# Nanobody design against a salmonid CARD domain-containing protein

Target, a CARD domain-containing protein from Salmonidae: LPGCSRELTDFKKYKHFVDHHRTALIDRVSQVEPLLDRLLERGIIIQNAYSEVRANRTNQKKMRELFDGPLKACGPKGKDIFLDILMDLEPFLISDLKGE

Starting nanobody (VHH), numbered sequentially along the chain: QVQLVETGGGLVQAGGSLRLSCAASGRTIKKYALAWFRQAPGTEREFVALIDDDGDTYYADSVKGRFVISRDNDKNMAYLQMNSLKSEDTAIYYCGAAVSLNVEEPDDQDSYLYWGQGTQVTVSS

Here is the predicted structure of the unmutated complex.
Amino acid sequence: LPGCSRELTDFKKYKHFVDHHRTALIDRVSQVEPLLDRLLERGIIIQNAYSEVRANRTNQKKMRELFDGPLKACGPKGKDIFLDILMDLEPFLISDLKGE
Amino acid sequence: QVQLVETGGGLVQAGGSLRLSCAASGRTIKKYALAWFRQAPGTEREFVALIDDDGDTYYADSVKGRFVISRDNDKNMAYLQMNSLKSEDTAIYYCGAAVSLNVEEPDDQDSYLYWGQGTQVTVSS
């Protein structure tokens, strides 16, 4: 399922917060399993993607596959939901990245 | 998840004032932009006002100077003070919340992740 119901739009000049901070998120998100659970629950990723991401050994590899697969396919609303979940699970990380 | 509940709607005479409240629960609103939209019968929802997480405000031209949006993060509330009401302000008013870091188009209802059920405002002449 392209778990985001949106068609591709012109985002060439636009960089979502999670894309801007991709490297830091890959390196620093620790609660990857709960994140994947929430993404599945919210319909952002489908069962196949969920299972494939979870098969990776490390959090960094899980996050990288998440970014390169299902999140790359999502439109801005799917990435907004991803960020919303991160604000719940990793509030201090998100606050740091905002520049605070 | 955030739940939003609007209150304060009702019947008011033209020229009067009304204050709408948007109570949020489930999570603090501190990191969200909050907006009011409205919808009259037979129309699409139209943007009214937004207040971002830093407190900066944005208004539709039709309400600028008459409406004031505000927020109280400690009480988890947003407000819309509506002054000098006109019959064309009659609508259901909806509170919406968006992840503030990425609101690019405040008047696009697709920017908002959470919505209240709405409160009716009726302005009589």

All structures here are models, and the effect of each change on binding is computed rather than measured.

Variant 1 makes the changes R27Y/D110N/Y114N in the starting nanobody. In CDR1, R27 forms salt bridges with the target's D84 and D88. In CDR3, Y114 hydrogen-bonds to that same D84, while D110 only grazes the target's K77. The combination is predicted to be harmful. No reliable pose emerges, so the new contacts are unknown. Losing partners of the acidic D84 is a plausible cause, and the starting design remains the current lead.

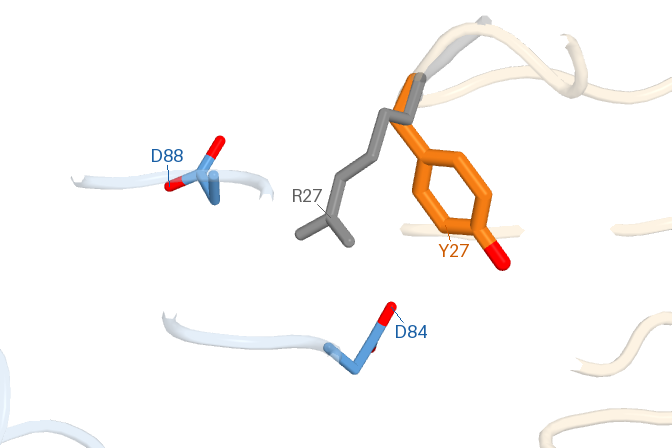
R27Y near the target's D84 and D88, with the variant laid onto the earlier pose, the old side chain in gray, the new one in orange and target residues in blue. Only one of the repeated predictions is pictured each time, with dashes for its possible hydrogen bonds; the text goes by what most predictions agree on, which may be fewer bonds.

Variant 2 is V103W, at a CDR3 position with no stable target contact. The change is predicted to be harmless but brings no gain. The tryptophan merely brushes the target's F11, and the binder's N102 loses its hydrogen bond to the target's H16. The large ring apparently finds little to bury itself against, and it is not kept.

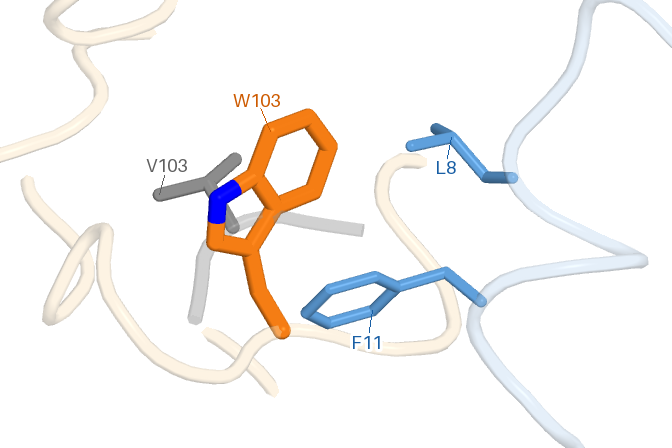
V103W beside the target's L8 and F11.

Variant 3 is E104L, replacing a CDR3 glutamate that lightly touches the target's Y14. It is predicted to bind more tightly. The leucine packs against Y14, and an aromatic ring probably suits this nonpolar side chain better than a carboxylate, which is costly to strip of water. E104L is carried forward in the current lead.

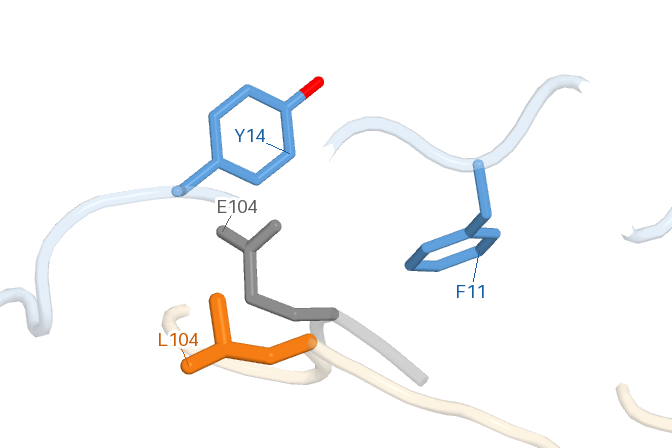
E104L beside the target's F11 and Y14, with the old binder laid onto the new pose.

Variant 4 combines K30N/Y58E/E105D. K30 has no lasting contact. In the current lead's model, Y58 of CDR2 hydrogen-bonds to the target's R6 and lies against R6 and F11, and E105 pairs with the target's K13. The variant is predicted to bind much more weakly. The pose moves, N30 and E58 make no steady contact, and D105 rests on F11 instead of K13. Neighboring binder residues also lose the target's R6 and L8. Loss of this patch may explain the drop, though no single change can be blamed.

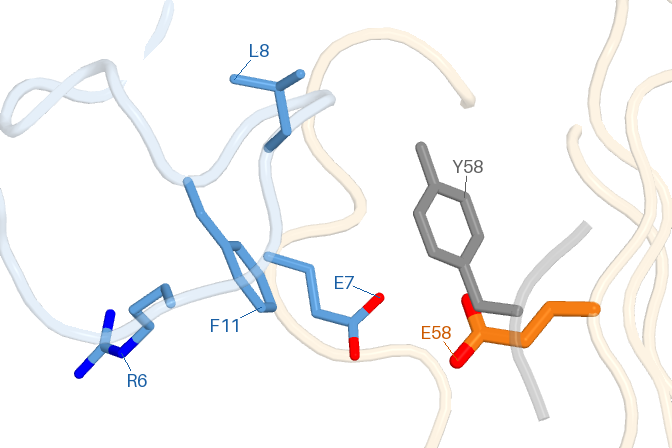
Y58E with the target's R6, E7, L8 and F11.

Variant 5 carries Y58E/L101G/V103E. Y58 sits on the target's R6 and F11, L101 of CDR3 on its F17, L83 and K98, and V103, in this lead, on F11. Together the changes are predicted to be harmful. In a shifted pose, neither glutamate holds a contact, and G101 makes only backbone hydrogen bonds, to the target's F17 and D80. These probably cannot make up for the lost nonpolar packing.

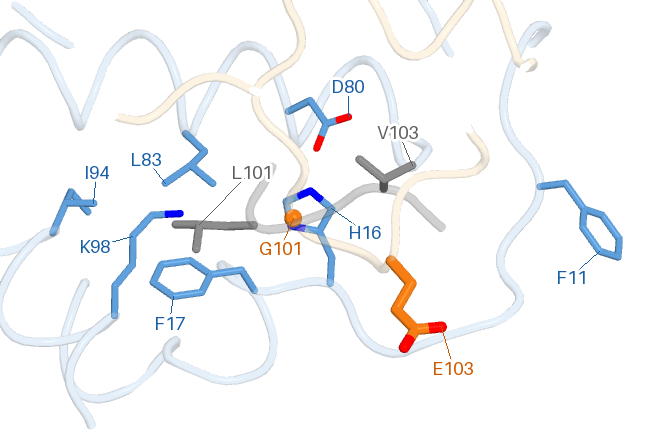
L101G/V103E with the target's F11, F17, L83, K98 and nearby residues.

Variant 6 is R27K/L104F/L113S. R27 pairs with the target's D84 and D88, L104 rests on its Y14, and L113 of CDR3 lies across the helical residues K77, D80, I81 and D84. The set is predicted to be very harmful, and the model settles on no dependable pose. Serine is likely too small to cover the surface leucine did, and lysine lacks arginine's broad hydrogen-bonding head, but these effects cannot be separated from that of L104F.

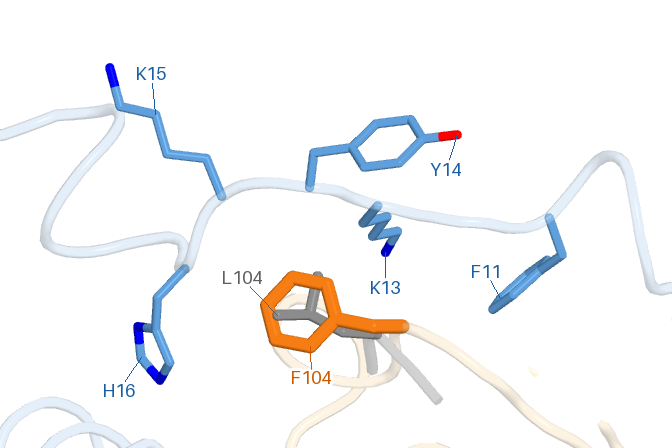
L104F with the target's F11, K13, Y14, K15 and H16.

Variant 7 introduces K31F/Y32W/L104R. In CDR1, K31 lies against the target's M87 and Y32 hydrogen-bonds to its D84, while L104 of CDR3 sits on its Y14. This combination is predicted to be helpful. F31 spreads over the target's M87, P91, I94, S95 and K98, W32 retains the bond to D84, and R104 lightly touches P76 and K77. Elsewhere, the binder's L101 and N102 let go of the target's F17 and H16. An aromatic ring on a largely nonpolar helical patch is an attractive explanation, although its share is not isolated. All three changes enter the current lead.

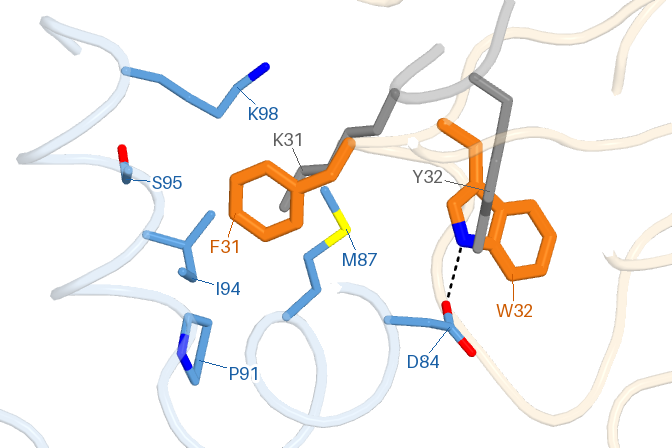
K31F/Y32W with the target's D84, M87, P91, I94, S95 and K98.

Variant 8 is F31W/S100R/L101F. F31 covers the target patch from M87 to K98, S100 skims the target's H16 and D80, and L101 now has no stable contact. Predicted binding is much weaker. R100 gains a salt bridge to D80 and F101 reaches the target's F17, L83, M87, I94 and K98, but W31 misses P91 and I94, and the binder's R27 loses its salt bridge to the target's D88. The bulkier side chains may be making their contacts at the expense of the existing fit.

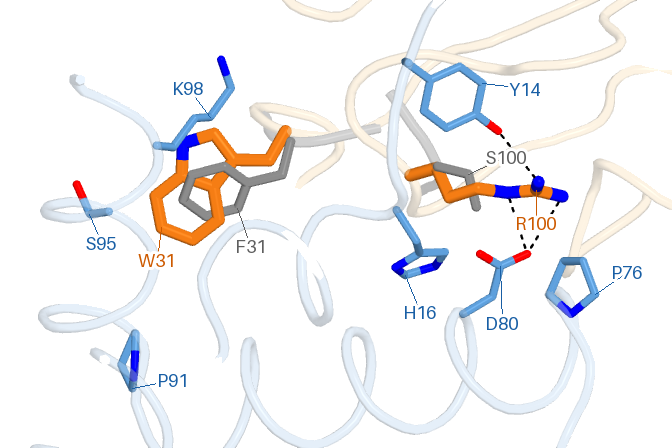
F31W/S100R with the target's H16, D80, P91, S95, K98 and nearby residues, the old binder laid onto the new pose.

Variant 9 brings together G55W/Y58M/E105D. In the current lead's model, neither G55 nor Y58 of CDR2 holds a target contact, and E105 just reaches the target's T9. The variant is predicted to bind more tightly. None of the new side chains has a steady contact, though the binder's S100 gains a hydrogen bond to the target's H16. Direct contacts do not explain the gain, which may come from loop shape. All three changes are carried forward.

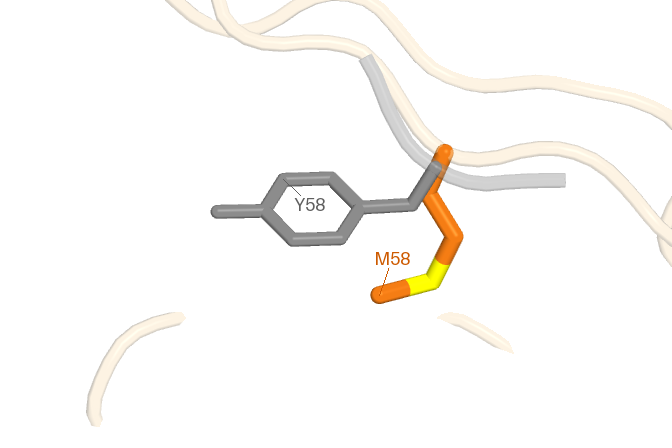
Y58M, with no target residue close enough to be drawn.

Variant 10 tests S100R alone. This CDR3 serine hydrogen-bonds to the target's H16 and D80. The change is predicted to be harmful. Arginine forms a salt bridge with D80 but gives up H16, the pose moves, and the binder's D110 loses its salt bridge to the target's K77. The site seems to suit a small polar residue that links the target's loop and helix better than a long, positively charged one.

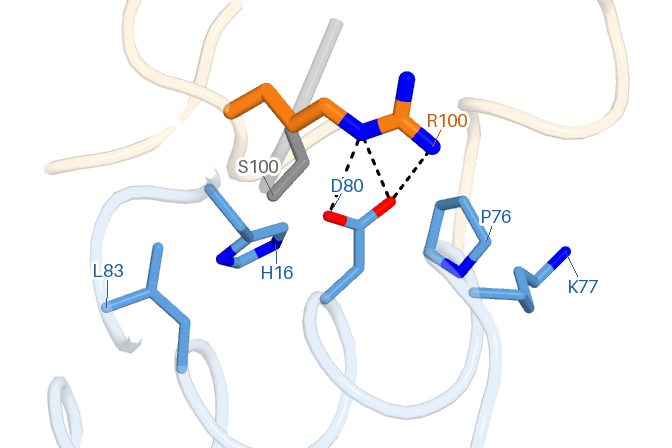
S100R with the target's H16, P76, K77, D80 and L83.

Variant 11 is A33S/L101G/V103W. A33 and L101 have no steady contacts, whereas V103 now nestles against the target's loop residues Y14, K15 and H16. The variant is predicted to bind more weakly. None of the replacements engages the target, and the binder's S100 loses its bonds to the target's H16 and D80. Tryptophan, tolerated earlier when position 103 was free, may not fit against this loop, but L101G or A33S could also be responsible.

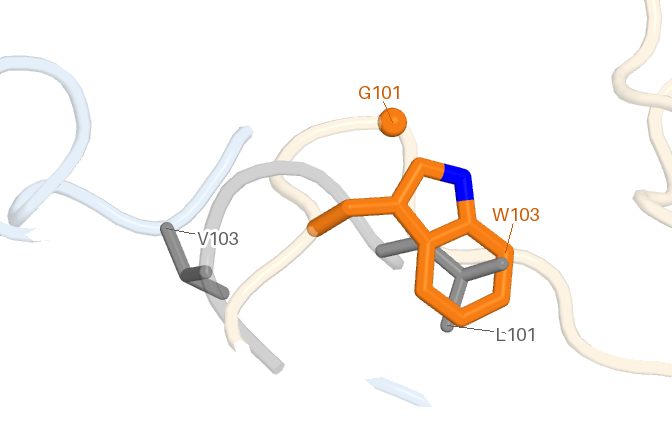
V103W/L101G, with the old binder laid onto the new pose and no target residue close enough to be drawn.

Variant 12, Y114F, removes the hydroxyl from a tyrosine that both packs against and hydrogen-bonds to the target's D84. This is predicted to be harmful. The ring still lies on D84, but its hydrogen bond is gone, as are those from the binder's W32 to D84 and from its S100 to the target's H16. The hydroxyl probably helps hold a wider polar network in place.

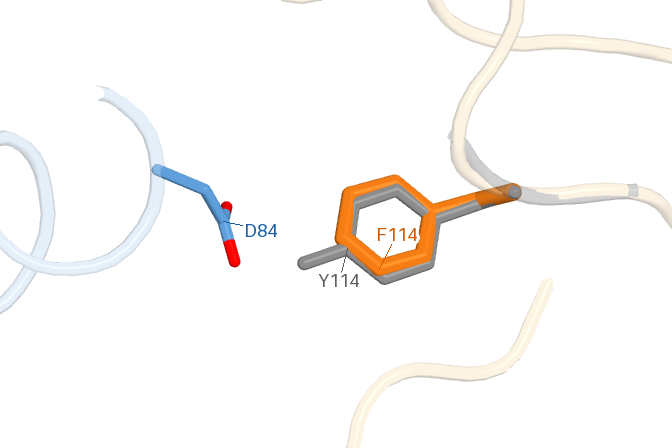
Y114F beside the target's D84, with the old binder laid onto the new pose.

Variant 13 is L101G by itself, at a position with no stable target contact in the current lead. It is predicted to bind far more weakly. Glycine makes no contact either, yet the pose shifts, separating the binder's R27 from the target's D88 and the binder's F31 from the target's P91. The position's own contacts do not account for this. Leucine may support the shape of CDR3, which a flexible glycine would loosen.

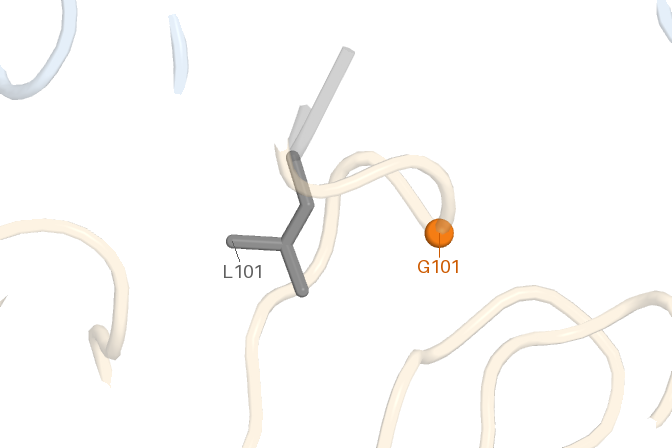
L101G, with the old binder laid onto the new pose and no target residue close enough to be drawn.

Variant 14 combines V99L/R104D/Y114H, all in CDR3. V99 fits against the target's D80, L83, D84 and M87. R104 now rests on its P76 and forms a salt bridge with D80, and Y114 bonds to D84. The changes are predicted to be very harmful, leaving no trustworthy pose. Aspartate could be repelled by D80, leucine could crowd the valine's site, and histidine may not reach D84 as tyrosine does. Any of these might contribute.

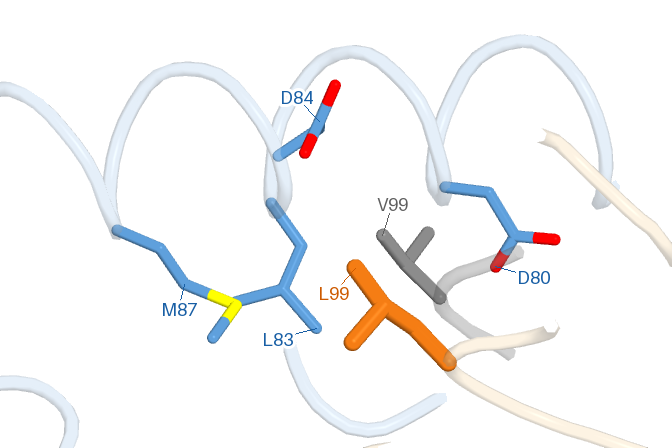
V99L with the target's D80, L83, D84 and M87.

Variant 15 is S111P, at a CDR3 residue in only slight contact with the target's D80. Predicted binding falls sharply. Proline touches D80 just as lightly, but the pose changes: the binder's F31 leaves the target's I94 and K98, and its W32 loses the bond to the target's D84. New packing by the binder's L101 does not appear to compensate. Proline restricts the backbone and lacks an amide hydrogen, so it likely distorts the loop.

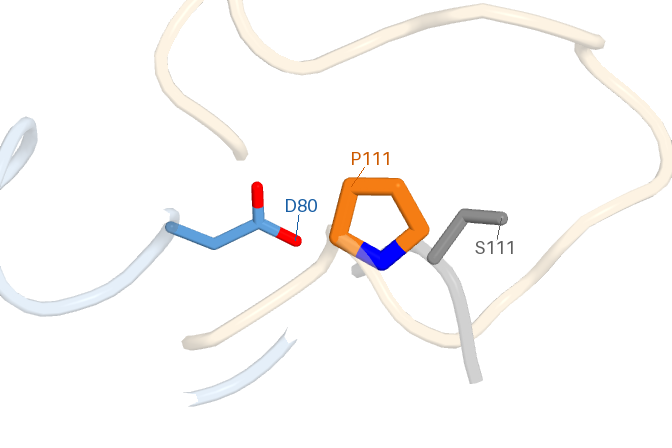
S111P beside the target's D80.

Variant 16 carries R27Q/S100A/Y114S. R27 pairs with the target's D84 and D88, S100 links its H16 and D80, and Y114 bonds to D84. The variant is predicted to bind much more weakly, and no pose can be assigned with confidence. Glutamine has no charge, alanine has no hydroxyl and serine lacks tyrosine's reach, so the polar anchors on the target's aspartates are probably weakened together.

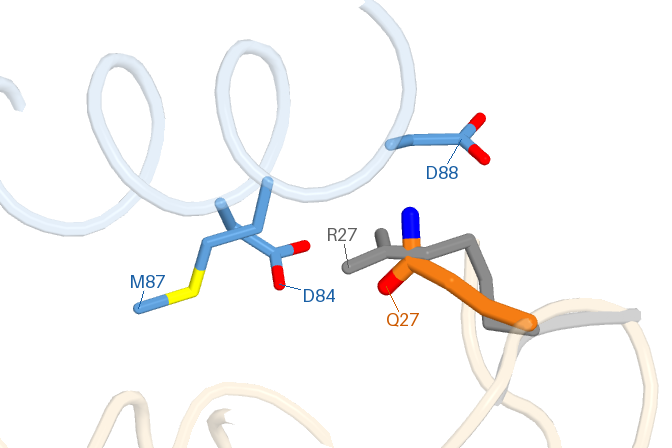
R27Q with the target's D84, M87 and D88, the variant laid onto the earlier pose.

Variant 17 is K30T/V103L/R104E. K30 grazes the target's S95, V103 sits against its Y14, K15 and H16, and R104 contacts P76 and pairs with D80. The combination is predicted to be very harmful. The pose shifts, T30 and L103 hold no contact, and E104 only brushes the target's K13. The binder's S100 also loses the target's H16. Charge reversal near D80 is a likely contributor, although it is not tested alone.

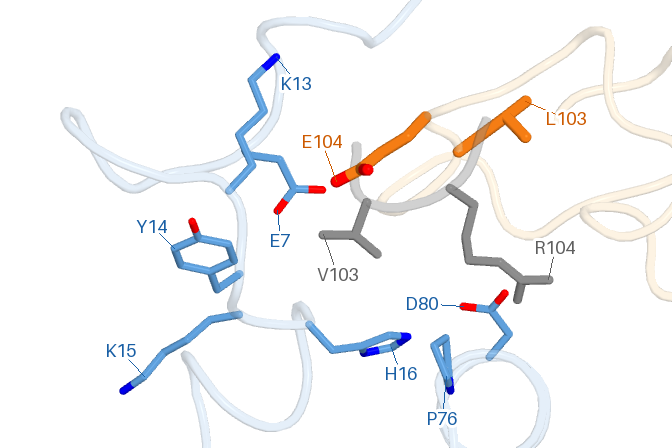
R104E/V103L with the target's K13, Y14, K15, H16, P76, D80 and nearby residues.

The best design overall is variant 9, which differs from the start by K31F/Y32W/G55W/Y58M/E104R/E105D. It is predicted to bind far more tightly than the starting nanobody, with a confidently modelled interface.

Final sequence: QVQLVETGGGLVQAGGSLRLSCAASGRTIKFWALAWFRQAPGTEREFVALIDDDWDTMYADSVKGRFVISRDNDKNMAYLQMNSLKSEDTAIYYCGAAVSLNVRDPDDQDSYLYWGQGTQVTVSS

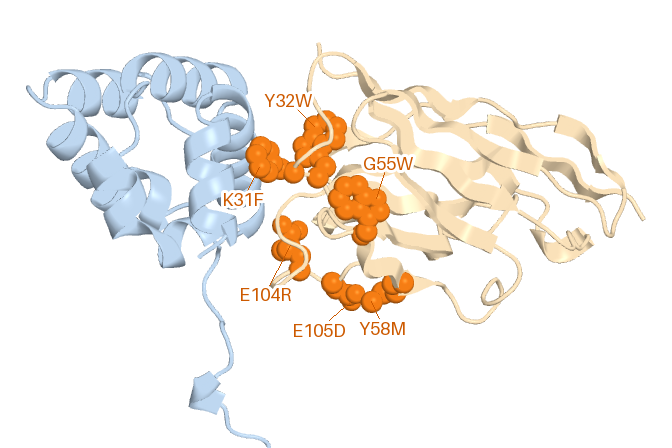
The whole final complex, with the target in pale blue, the binder in pale orange and the side chains that differ from the start as orange spheres.

The predictions favor a binder that meets the target's acidic helical face, D80, D84 and D88, with positive charges and hydrogen-bond donors. On the binder, that means arginine at 27 and 104, a small hydroxyl-bearing serine at 100, and tryptophan at 32 and tyrosine at 114, both bonded to D84. Single changes support S100 and Y114 directly, while the evidence for the others comes from combined changes. The binder's acidic residues sit opposite target lysines, with D53 facing K98 and D110 facing K77.

Around these polar contacts, the models favor nonpolar side chains of fitting size. The binder's F31 covers the target's M87, P91 and I94, V99 sits against L83 and M87, L113 lies over I81 and its neighbors, and V103 meets the Y14–H16 loop. The predictions argue against arginine at 100, loss of the hydroxyl at 114 and, less directly, an acid at 104 or several bulky replacements at once. They also disfavor glycine at 101 and proline at 111, where residues with little or no target contact appear to maintain the shape of CDR3.